Engineer: The target is RNA 2',3'-cyclic phosphodiesterase from Bacteroidota.

Target sequence: MRLFIAIPIPSSGMASRLSAHFRGMLARESIVWTKPENYHLTLLFLGDIPEKYVSDILELMGAVAYDVDPFTLRVEKVGLFGSRYAPRVIWVGAQPTEILTTLHERLSKVMEEVGYVADRQNFVPHLTLGRIKKVADKKQLQRVLESQREALLYSGKVEEIVLYESVLSREGPIYTVKGVSPLGC

Starting minibinder: RRVRRRYPIPGSRGDGRRRLVYFPDRIVVELTFGNRVYYVEVPTPRPTHRAELRARAFAALLELRLEEEAR

Modelled complex:
């Protein structure tokens, strides 16, 4: 099973309006936009895990969630990942980075009990809005994203973290909830 | 009377000085860090796999916090 731990981000009127604006202004670009029902902030990718370990993963998640209080998440500030020659991902930042990084680090640590091997890459908490396949007009892309650099897409209370299974379909990823760990409990 | 077993803690990194001790009513993890020994206790009516895993998780989190404080 392809598993990951995340915070689901509800689609808001602000997120819908920004998404519609980007789709309109970047219509010439080859971009695969994230479906609103799939909006999330990934805390940890587990990769391919045998189904028999799902209950163990949920126990380990619960141990981490127990010591982290519910908090207000802000999803704001549009950015672009990739090289200047090959931009790849349109993303929105997330705050508070300290709490999100703490969750990531603690999850990484406890998942070693099921054979997880930590990736040495820096953790940058974010919401992926779209994945760029080809860029037709780099200047237009940069102008459109810069105009929305300070956009706020979501502000809300996080009361839980979620274990998802990802199954790739012809129409993109399908995310299925495998379990939930409430924060502070 | 009591069943006592000592296991290395799988997946431990760095110094790796963890030891699980099983009692009829709890699981204790002994964590050695630097020149100190820390104890993490998980009460349980039986030493189930779930209780053991919870004890390992709490000990791992304590180790992470101690590593952060030592920086």
């Amino acid at each position: 099973m392809r598993l990951f731990i995340a915070i689901p981000i509800p689609s808001s009127g602000m997120a819908s309006r920004l998404s519609a604006h980007f789709r309109g202004m970047l219509a010439r670009e080859s971009i695969v936009w994230t479906k609103p029902e799939n909006y999330h902030l990934t805390l940890l990718f587990l990769g391919d895990i045998p189904e028999k370990y799902v209950s163990d993963i949920l126990e380990l998640m619960g141990a981490v969630a127990y010591d982290v209080d519910p908090f207000t998440l802000r999803v704001e500030k549009v950015g672009l990942f990739g090289s200047r020659y090959a931009p790849r991902v349109i993303w929105v930042g997330a705050q508070p980075t300290e709490i999100l990084t703490t969750l990531h680090e603690r999850l990484s640590k406890v998942m070693e009990e099921v054979g997880y091997v930590a990736d040495r890459q820096n953790f940058v908490p974010h919401l992926t809005l779209g994945r760029i396949k080809k860029v037709a007009d780099k200047k237009q892309l940069q102008r459109v994203l810069e105009s929305q650099r300070e956009a706020l897409l979501y502000s809300g209370k996080v009361e839980e973290i979620v274990l998802y299974e990802s199954v790739l379909s012809r129409e993109g990823p399908i995310y299925t909830v495998k379990g939930v760990s409430p924060l502070g409990c | 009377r009591r069943v006592r077993r000592r296991y290395p803690i799988p997946g431990s990194r760095g110094d790796g000085r963890r030891r699980l001790v099983y009692f009829p009513d709890r699981i204790v993890v002994e964590l050695t860090f630097g020149n100190r020994v820390y104890y993490v206790e998980v009460p349980t009516p039986r030493p189930t796999h779930r209780a053991e895993l919870r004890a390992r998780a709490f000990a791992a989190l304590l180790e992470l916090r101690l590593e952060e404080e030592a920086r």

Analyst: All structures and binding changes here are a model's predictions, not experimental observations.

Engineer: The first mutant puts valine in place of the binder's Leu20 and serine in place of Arg50. What happens?

Analyst: Leu20, on a strand, has no lasting target contact, while Arg50, on the helix, forms a salt bridge with target Glu59. Computed binding goes up, and this becomes the baseline. Ser50 hydrogen-bonds to Glu59, Val20 stays off the target, and binder Leu53 gains contact with target Glu113. Binder Arg54 already pairs with Glu59, so a second arginine may be unnecessary.

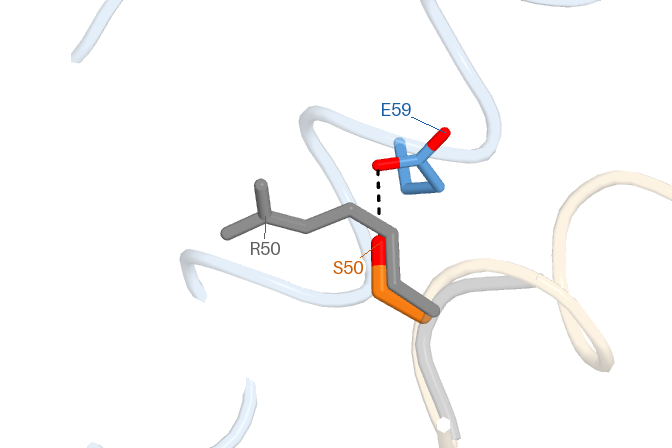
Serine in place of Arg50 beside target Glu59, with the old side chain gray, the new one orange and target residues blue. Throughout, dashed lines are the polar contacts of just the one model drawn; some don't hold up in repeat predictions, and the text doesn't count them.

Engineer: What about glutamine in place of the binder's Gly34 and lysine in place of Glu68?

Analyst: Gly34 is in a loop off the interface, and helical Glu68 sits near the similarly charged target Glu105. The pair is predicted to boost binding, and both are kept. Lys68 forms a salt bridge with Glu105, while Gln34 makes no contact. Turning repulsion into attraction is the likely explanation.

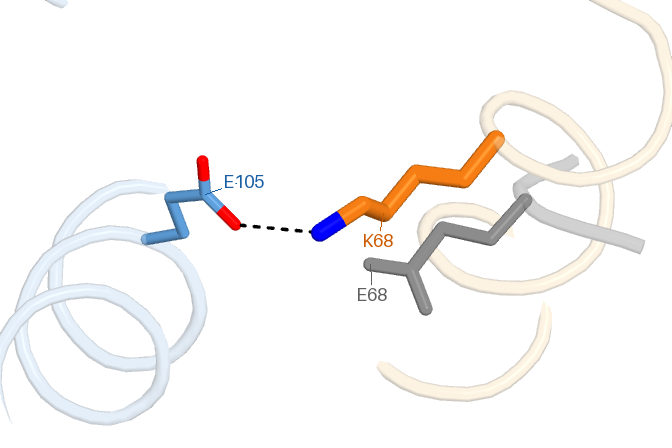
Lysine in place of Glu68, with target Glu105.

Engineer: On the binder's helix, suppose we have glutamate in place of Leu53, asparagine in place of Arg56 and arginine in place of Leu64?

Analyst: Leu53 rests against target Asp56, Glu59 and Leu60, Arg56 against target Glu113, and Leu64 against target Glu105, Arg106 and Lys109. Computed binding goes down sharply, so the baseline stays. No reliable complex emerges, plausibly because two greasy contacts become charged at once.

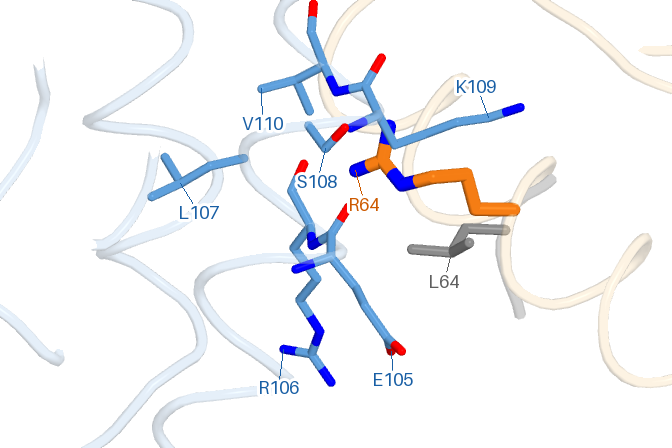
Arginine in place of Leu64, overlaid on the earlier pose, with target residues Glu105 through Val110.

Engineer: And lysine in place of the binder's Arg18, with phenylalanine in place of Ser50?

Analyst: Arg18, on a strand, pairs with target Glu113 but lies near target Lys109. Ser50 only grazes target Glu59. Computed binding holds about level, and neither is kept. Lys18 loses both interactions, Phe50 lies against target Ser55 and Glu59, and binder Arg54 reaches target Ala63. Gains and losses may cancel.

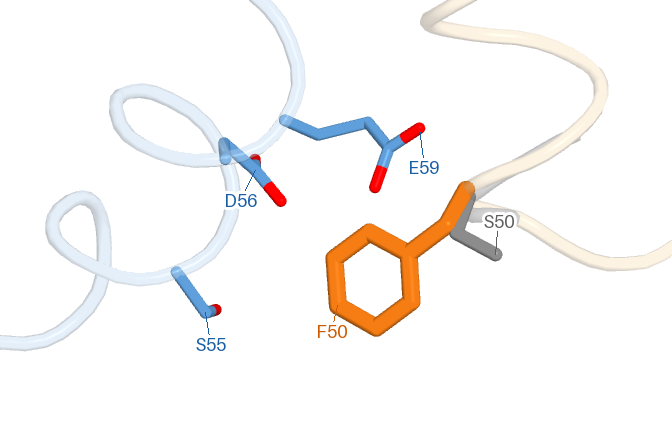
Phenylalanine in place of Ser50, with target Ser55, Asp56 and Glu59.

Engineer: How does the binder fare with isoleucine in place of Arg18, tryptophan in place of Leu64 and valine in place of Glu67?

Analyst: Arg18 and Glu67 form salt bridges with target Glu113 and Lys109 respectively, and Leu64 lies against target residues 105, 106 and 109. This mutant is predicted to diminish binding greatly, and its placement is uncertain. Two charge pairs become impossible, and tryptophan may be too bulky.

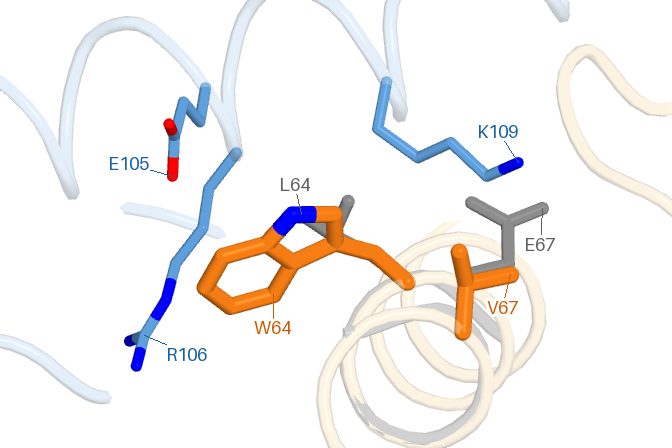
Tryptophan in place of Leu64 and valine in place of Glu67, overlaid on the earlier pose, with target Glu105, Arg106 and Lys109.

Engineer: Take arginine in place of the binder's His49 and phenylalanine in place of Leu64.

Analyst: His49, on the helix, hydrogen-bonds to target Asp56, and Leu64 has the same three neighbors. Computed binding goes down a long way. Arg49 forms a salt bridge with Asp56, but Phe64 misses target Arg106, and binder Glu67 loses target Lys109. The ring may fit poorly where leucine sat.

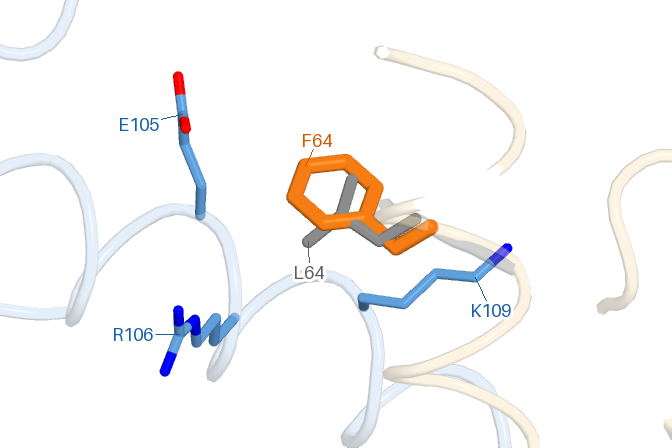
Phenylalanine in place of Leu64, with target Glu105, Arg106 and Lys109.

Engineer: What comes of glycine in place of the binder's Ile9, glycine in place of Asn35 and glutamate in place of Tyr39?

Analyst: The first two are in loops and the third on a strand, none steadily touching the target. Up goes computed binding, and all three join the baseline. The new residues make no contacts either, though binder Arg1 gains a salt bridge with target Asp67. Any effect is presumably indirect.

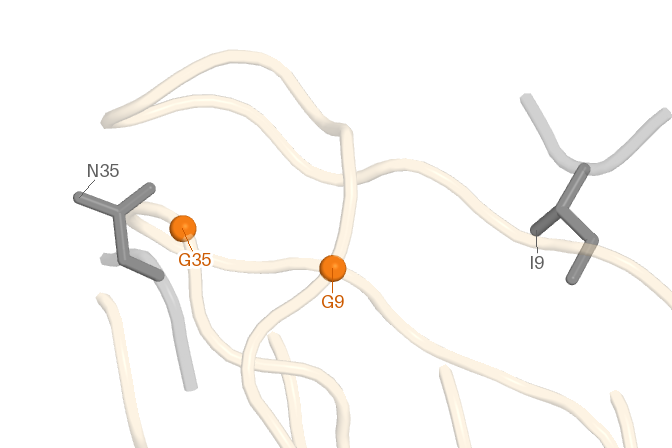
Glycine in place of Ile9 and Asn35, with the old binder overlaid on the new pose and no target residue near enough to draw.

Engineer: Now consider glutamate in place of the binder's Arg54 and asparagine in place of Glu67.

Analyst: These helix residues pair with target Glu59 and Lys109 respectively. The replacements are predicted to diminish binding severely, leaving no dependable pose. Both salt bridges are forfeited, and Glu54 would probably repel Glu59.

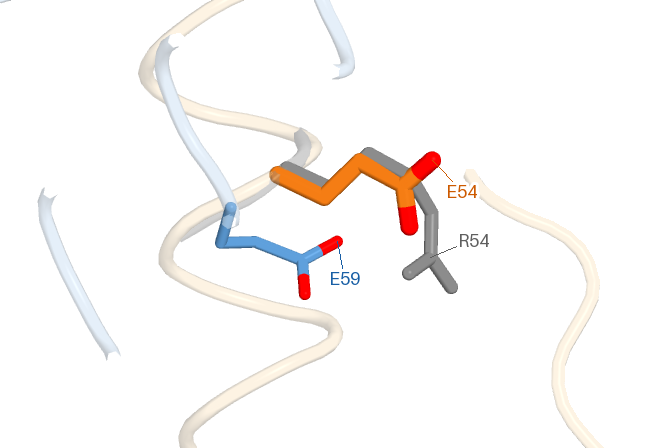
Glutamate in place of Arg54, overlaid on the earlier pose, with target Glu59.

Engineer: What about glutamine in place of the binder's Leu53 and methionine in place of Phe58?

Analyst: Leu53 covers target Asp56, Glu59 and Leu60, and Phe58, also helical, covers target Ala63 and Tyr66. Computed binding goes down steeply. Gln53 keeps only Asp56, Met58 has no lasting contact, and binder Arg1 loses its salt bridge. Small gains at binder Ser50, Ala57 and Ala60 apparently cannot replace the lost hydrophobic packing.

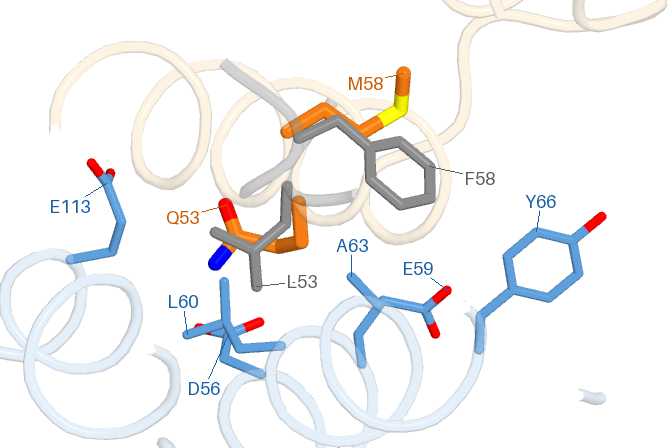
Glutamine in place of Leu53 and methionine in place of Phe58, with target residues including Asp56, Leu60 and Tyr66.

Engineer: And arginine in place of the binder's Leu64, with glutamine in place of Lys68?

Analyst: Leu64 now rests on target Arg106 and Lys109, and Lys68 pairs with target Glu105. This mutant is predicted to diminish binding heavily. Arg64 takes over Glu105 but sits near the positive Arg106, Gln68 makes no contact, and binder Glu67 loses Lys109. Leucine probably suits this spot because it touches the carbon stems of basic side chains without repelling their tips.

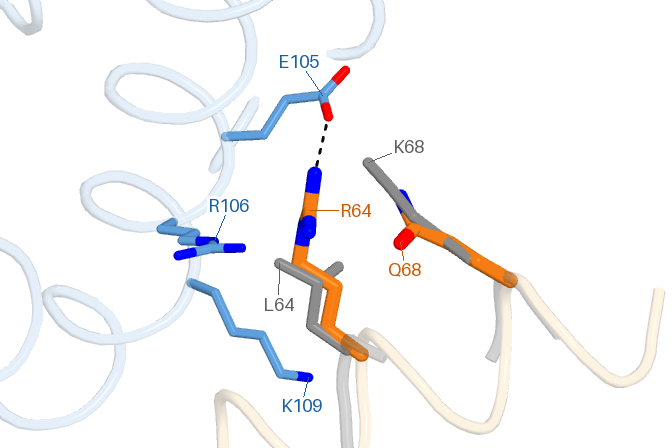
Arginine in place of Leu64 and glutamine in place of Lys68, with target Glu105, Arg106 and Lys109.

Engineer: Suppose the binder has asparagine in place of Leu61 and phenylalanine in place of Leu64?

Analyst: Leu61, on the helix, nestles among target Val64, Arg106 and Val110, with Leu64 alongside on Arg106 and Lys109. Computed binding goes far down, and the pose is uncertain. A polar amide likely suits the valines poorly, though Phe64 may share the blame.

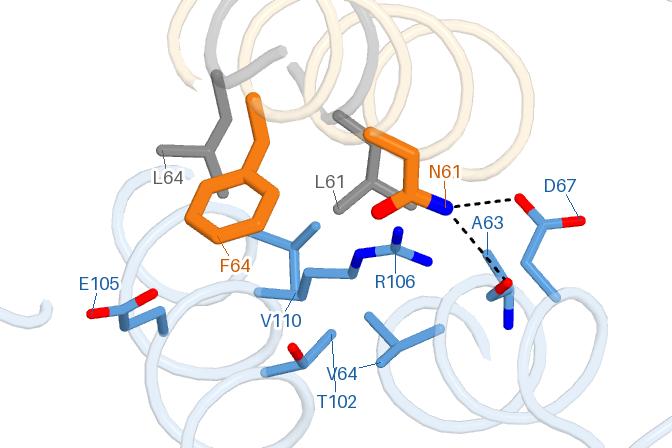
Asparagine in place of Leu61 and phenylalanine in place of Leu64, with target residues including Val64, Arg106 and Val110.

Engineer: What if the binder has leucine in place of Arg56, valine in place of Phe58 and isoleucine in place of Leu61?

Analyst: Arg56 touches target Glu113, Phe58 covers target Ala63 and Tyr66, and Leu61 meets the two target valines. Together they are predicted to diminish binding drastically, with no trustworthy complex. Hydrophobicity alone seems insufficient, and valine may be too short to replace the ring.

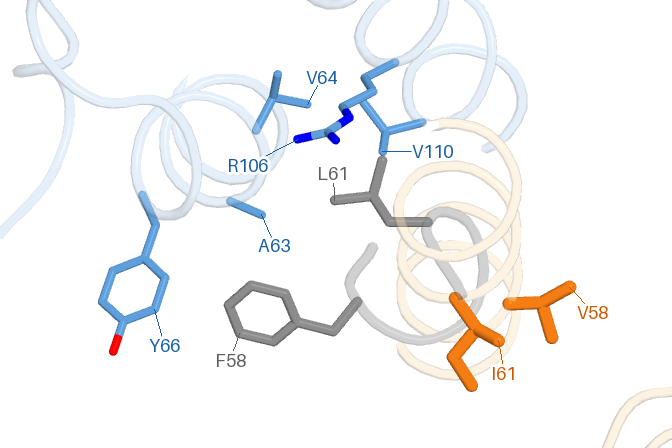
Isoleucine in place of Leu61 and valine in place of Phe58, overlaid on the earlier pose, with target Ala63, Val64, Tyr66, Arg106 and Val110.

Engineer: How about asparagine in place of the binder's Leu53, with methionine in place of Phe58?

Analyst: Leu53 spans target Asp56, Glu59 and Leu60, while Phe58 meets target Ala63 and Tyr66. Computed binding goes down, though less than with glutamine at 53. The binder shifts: Asn53 hydrogen-bonds to Asp56 and Glu59, Met58 touches nothing steadily, and binder Arg1 and Arg54 lose their salt bridges. Binder Arg17 and Arg18 pair with target Glu112, perhaps partly compensating.

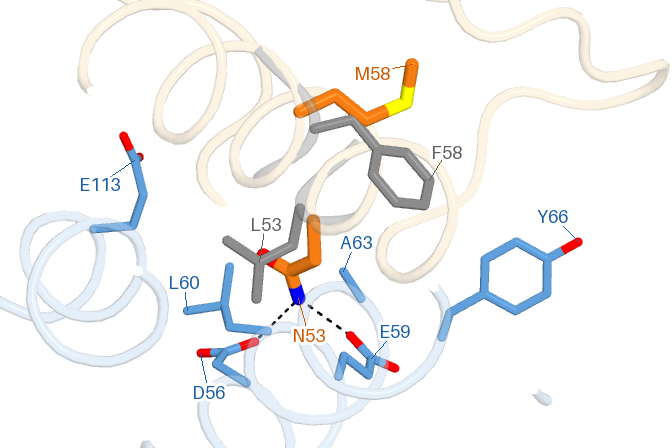
Asparagine in place of Leu53 and methionine in place of Phe58, with target residues including Asp56, Glu59 and Tyr66.

Engineer: Take isoleucine in place of the binder's Arg1 and glutamate in place of Leu53.

Analyst: Arg1, in a loop, pairs with target Asp67, and Leu53 lies on target Leu60 and two acids. Computed binding goes down sharply, without a credible pose. Glutamate beside target Asp56 and Glu59 would likely be repelled.

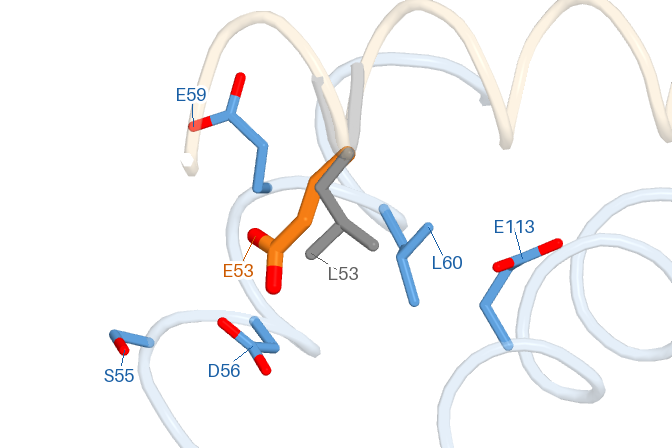
Glutamate in place of Leu53, overlaid on the earlier pose, with target Ser55, Asp56, Glu59, Leu60 and Glu113.

Engineer: And the binder with phenylalanine in place of Ser50, glutamate in place of Ala57 and glutamine in place of Leu61?

Analyst: Ser50 brushes target Glu59, while helical Ala57 and Leu61 both touch target Val110. These are predicted to diminish binding greatly, and the complex is unresolved. Phe50 appeared earlier without net harm, so suspicion falls on the polar groups facing a hydrophobic patch.

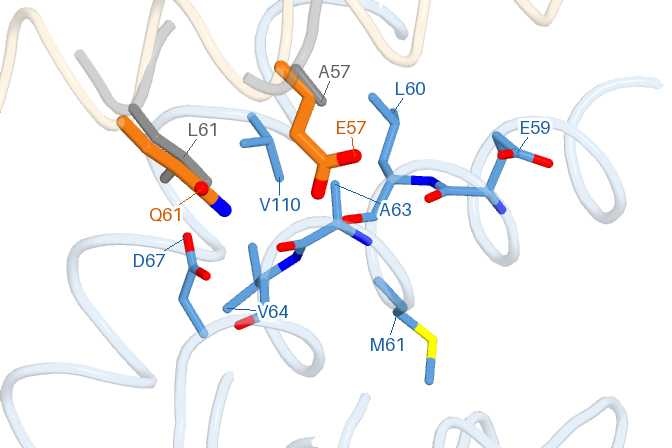
Glutamine in place of Leu61 and glutamate in place of Ala57, overlaid on the earlier pose, with target residues including Leu60, Val64 and Val110.

Engineer: What about glutamine in place of the binder's Arg1, valine in place of Ala60 and isoleucine in place of Leu61?

Analyst: Arg1 pairs with target Asp67, helical Ala60 touches target Lys109, and Leu61 meets target Val64, Arg106 and Val110. Computed binding is essentially unchanged, so the baseline stands. Val60 reaches Val110, Ile61 trades Val110 for Asp67, and binder Arg65 takes over Arg1's salt bridge, although binder Arg18 loses its own. The patch stays covered, which may explain the tolerance.

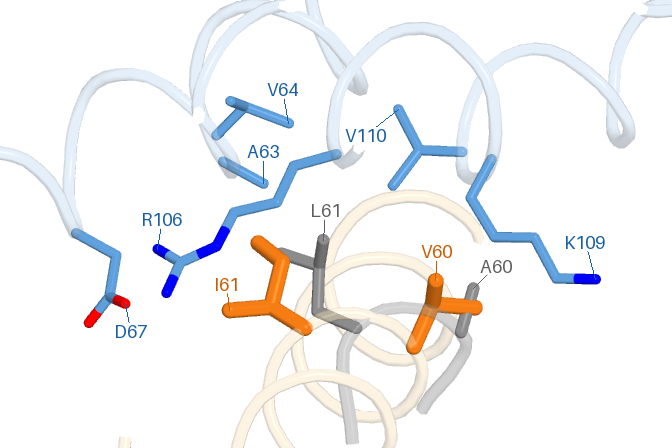
Isoleucine in place of Leu61 and valine in place of Ala60, with target residues including Val64, Lys109 and Val110.

Engineer: Consider arginine in place of the binder's Ser50 and asparagine in place of Arg54.

Analyst: Ser50 hardly reaches target Glu59, whereas Arg54 forms a salt bridge with it. Computed binding goes down by a wide margin. Arg50 pairs with Glu59, Asn54 hydrogen-bonds to it, and binder Ala60 loses target Lys109. The contacts explain little, but the charge's position seems to matter.

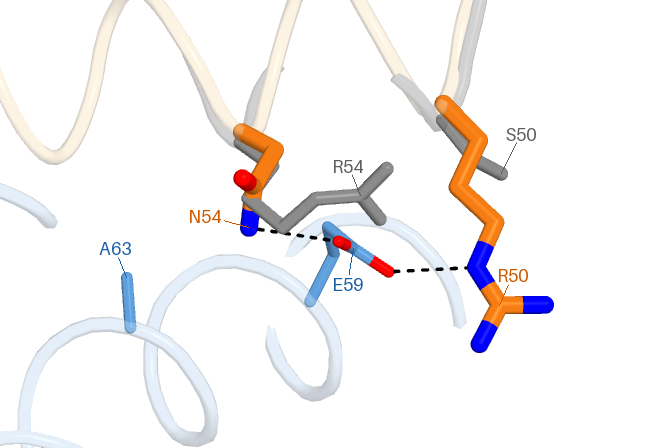
Asparagine in place of Arg54 and arginine in place of Ser50, with target Glu59 and Ala63.

Engineer: What happens with arginine in place of the binder's Leu53, leucine in place of Arg54 and glutamate in place of Leu61?

Analyst: The leucines cover target Leu60, Val64 and Val110, and Arg54 pairs with target Glu59. The mutant is predicted to diminish binding severely, with no convincing placement. It probably suffers from charging both hydrophobic contacts while removing a salt bridge.

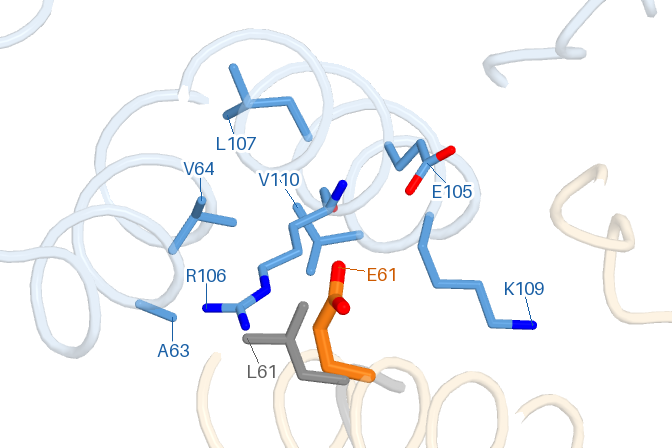
Glutamate in place of Leu61, overlaid on the earlier pose, with target residues including Val64, Arg106 and Val110.

Engineer: Which design is best overall?

Analyst: The baseline carrying Gly9, Val20, Gln34, Gly35, Glu39, Ser50 and Lys68. Its computed binding is far above the start's, with a confidently predicted interface.

Final sequence: RRVRRRYPGPGSRGDGRRRVVYFPDRIVVELTFQGRVYEVEVPTPRPTHSAELRARAFAALLELRLEKEAR

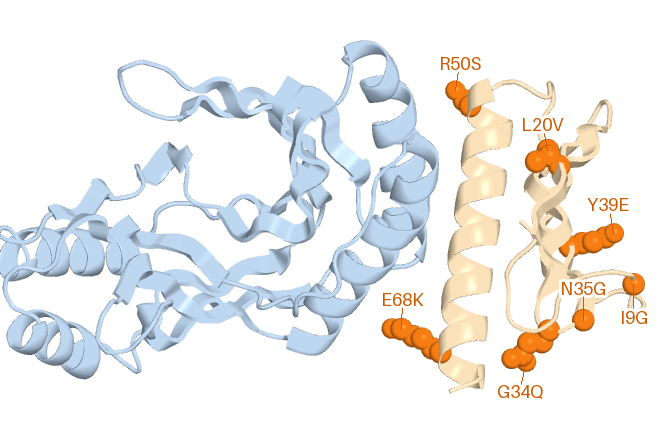
The whole final complex, target pale blue and binder pale orange, with changed side chains as orange spheres.

Engineer: What does this target want from a binder?

Analyst: The predictions favor a helix with a hydrophobic face: leucine at binder positions 53 and 64, phenylalanine at 58, leucine or possibly isoleucine at 61, and small nonpolar residues at 57 and 60. Around it they favor complementary charges, with binder Arg54 facing target Glu59, binder Lys68 facing target Glu105, and binder Glu63 and Glu67 facing target Lys109. Binder positions 1, 18 and 50 appear more forgiving. Since replacements always come in groups, individual roles remain inferences. The predictions disfavor polar or charged residues at binder positions 53, 57 and 61, aromatics or arginine at 64, and giving up Phe58 or Arg54.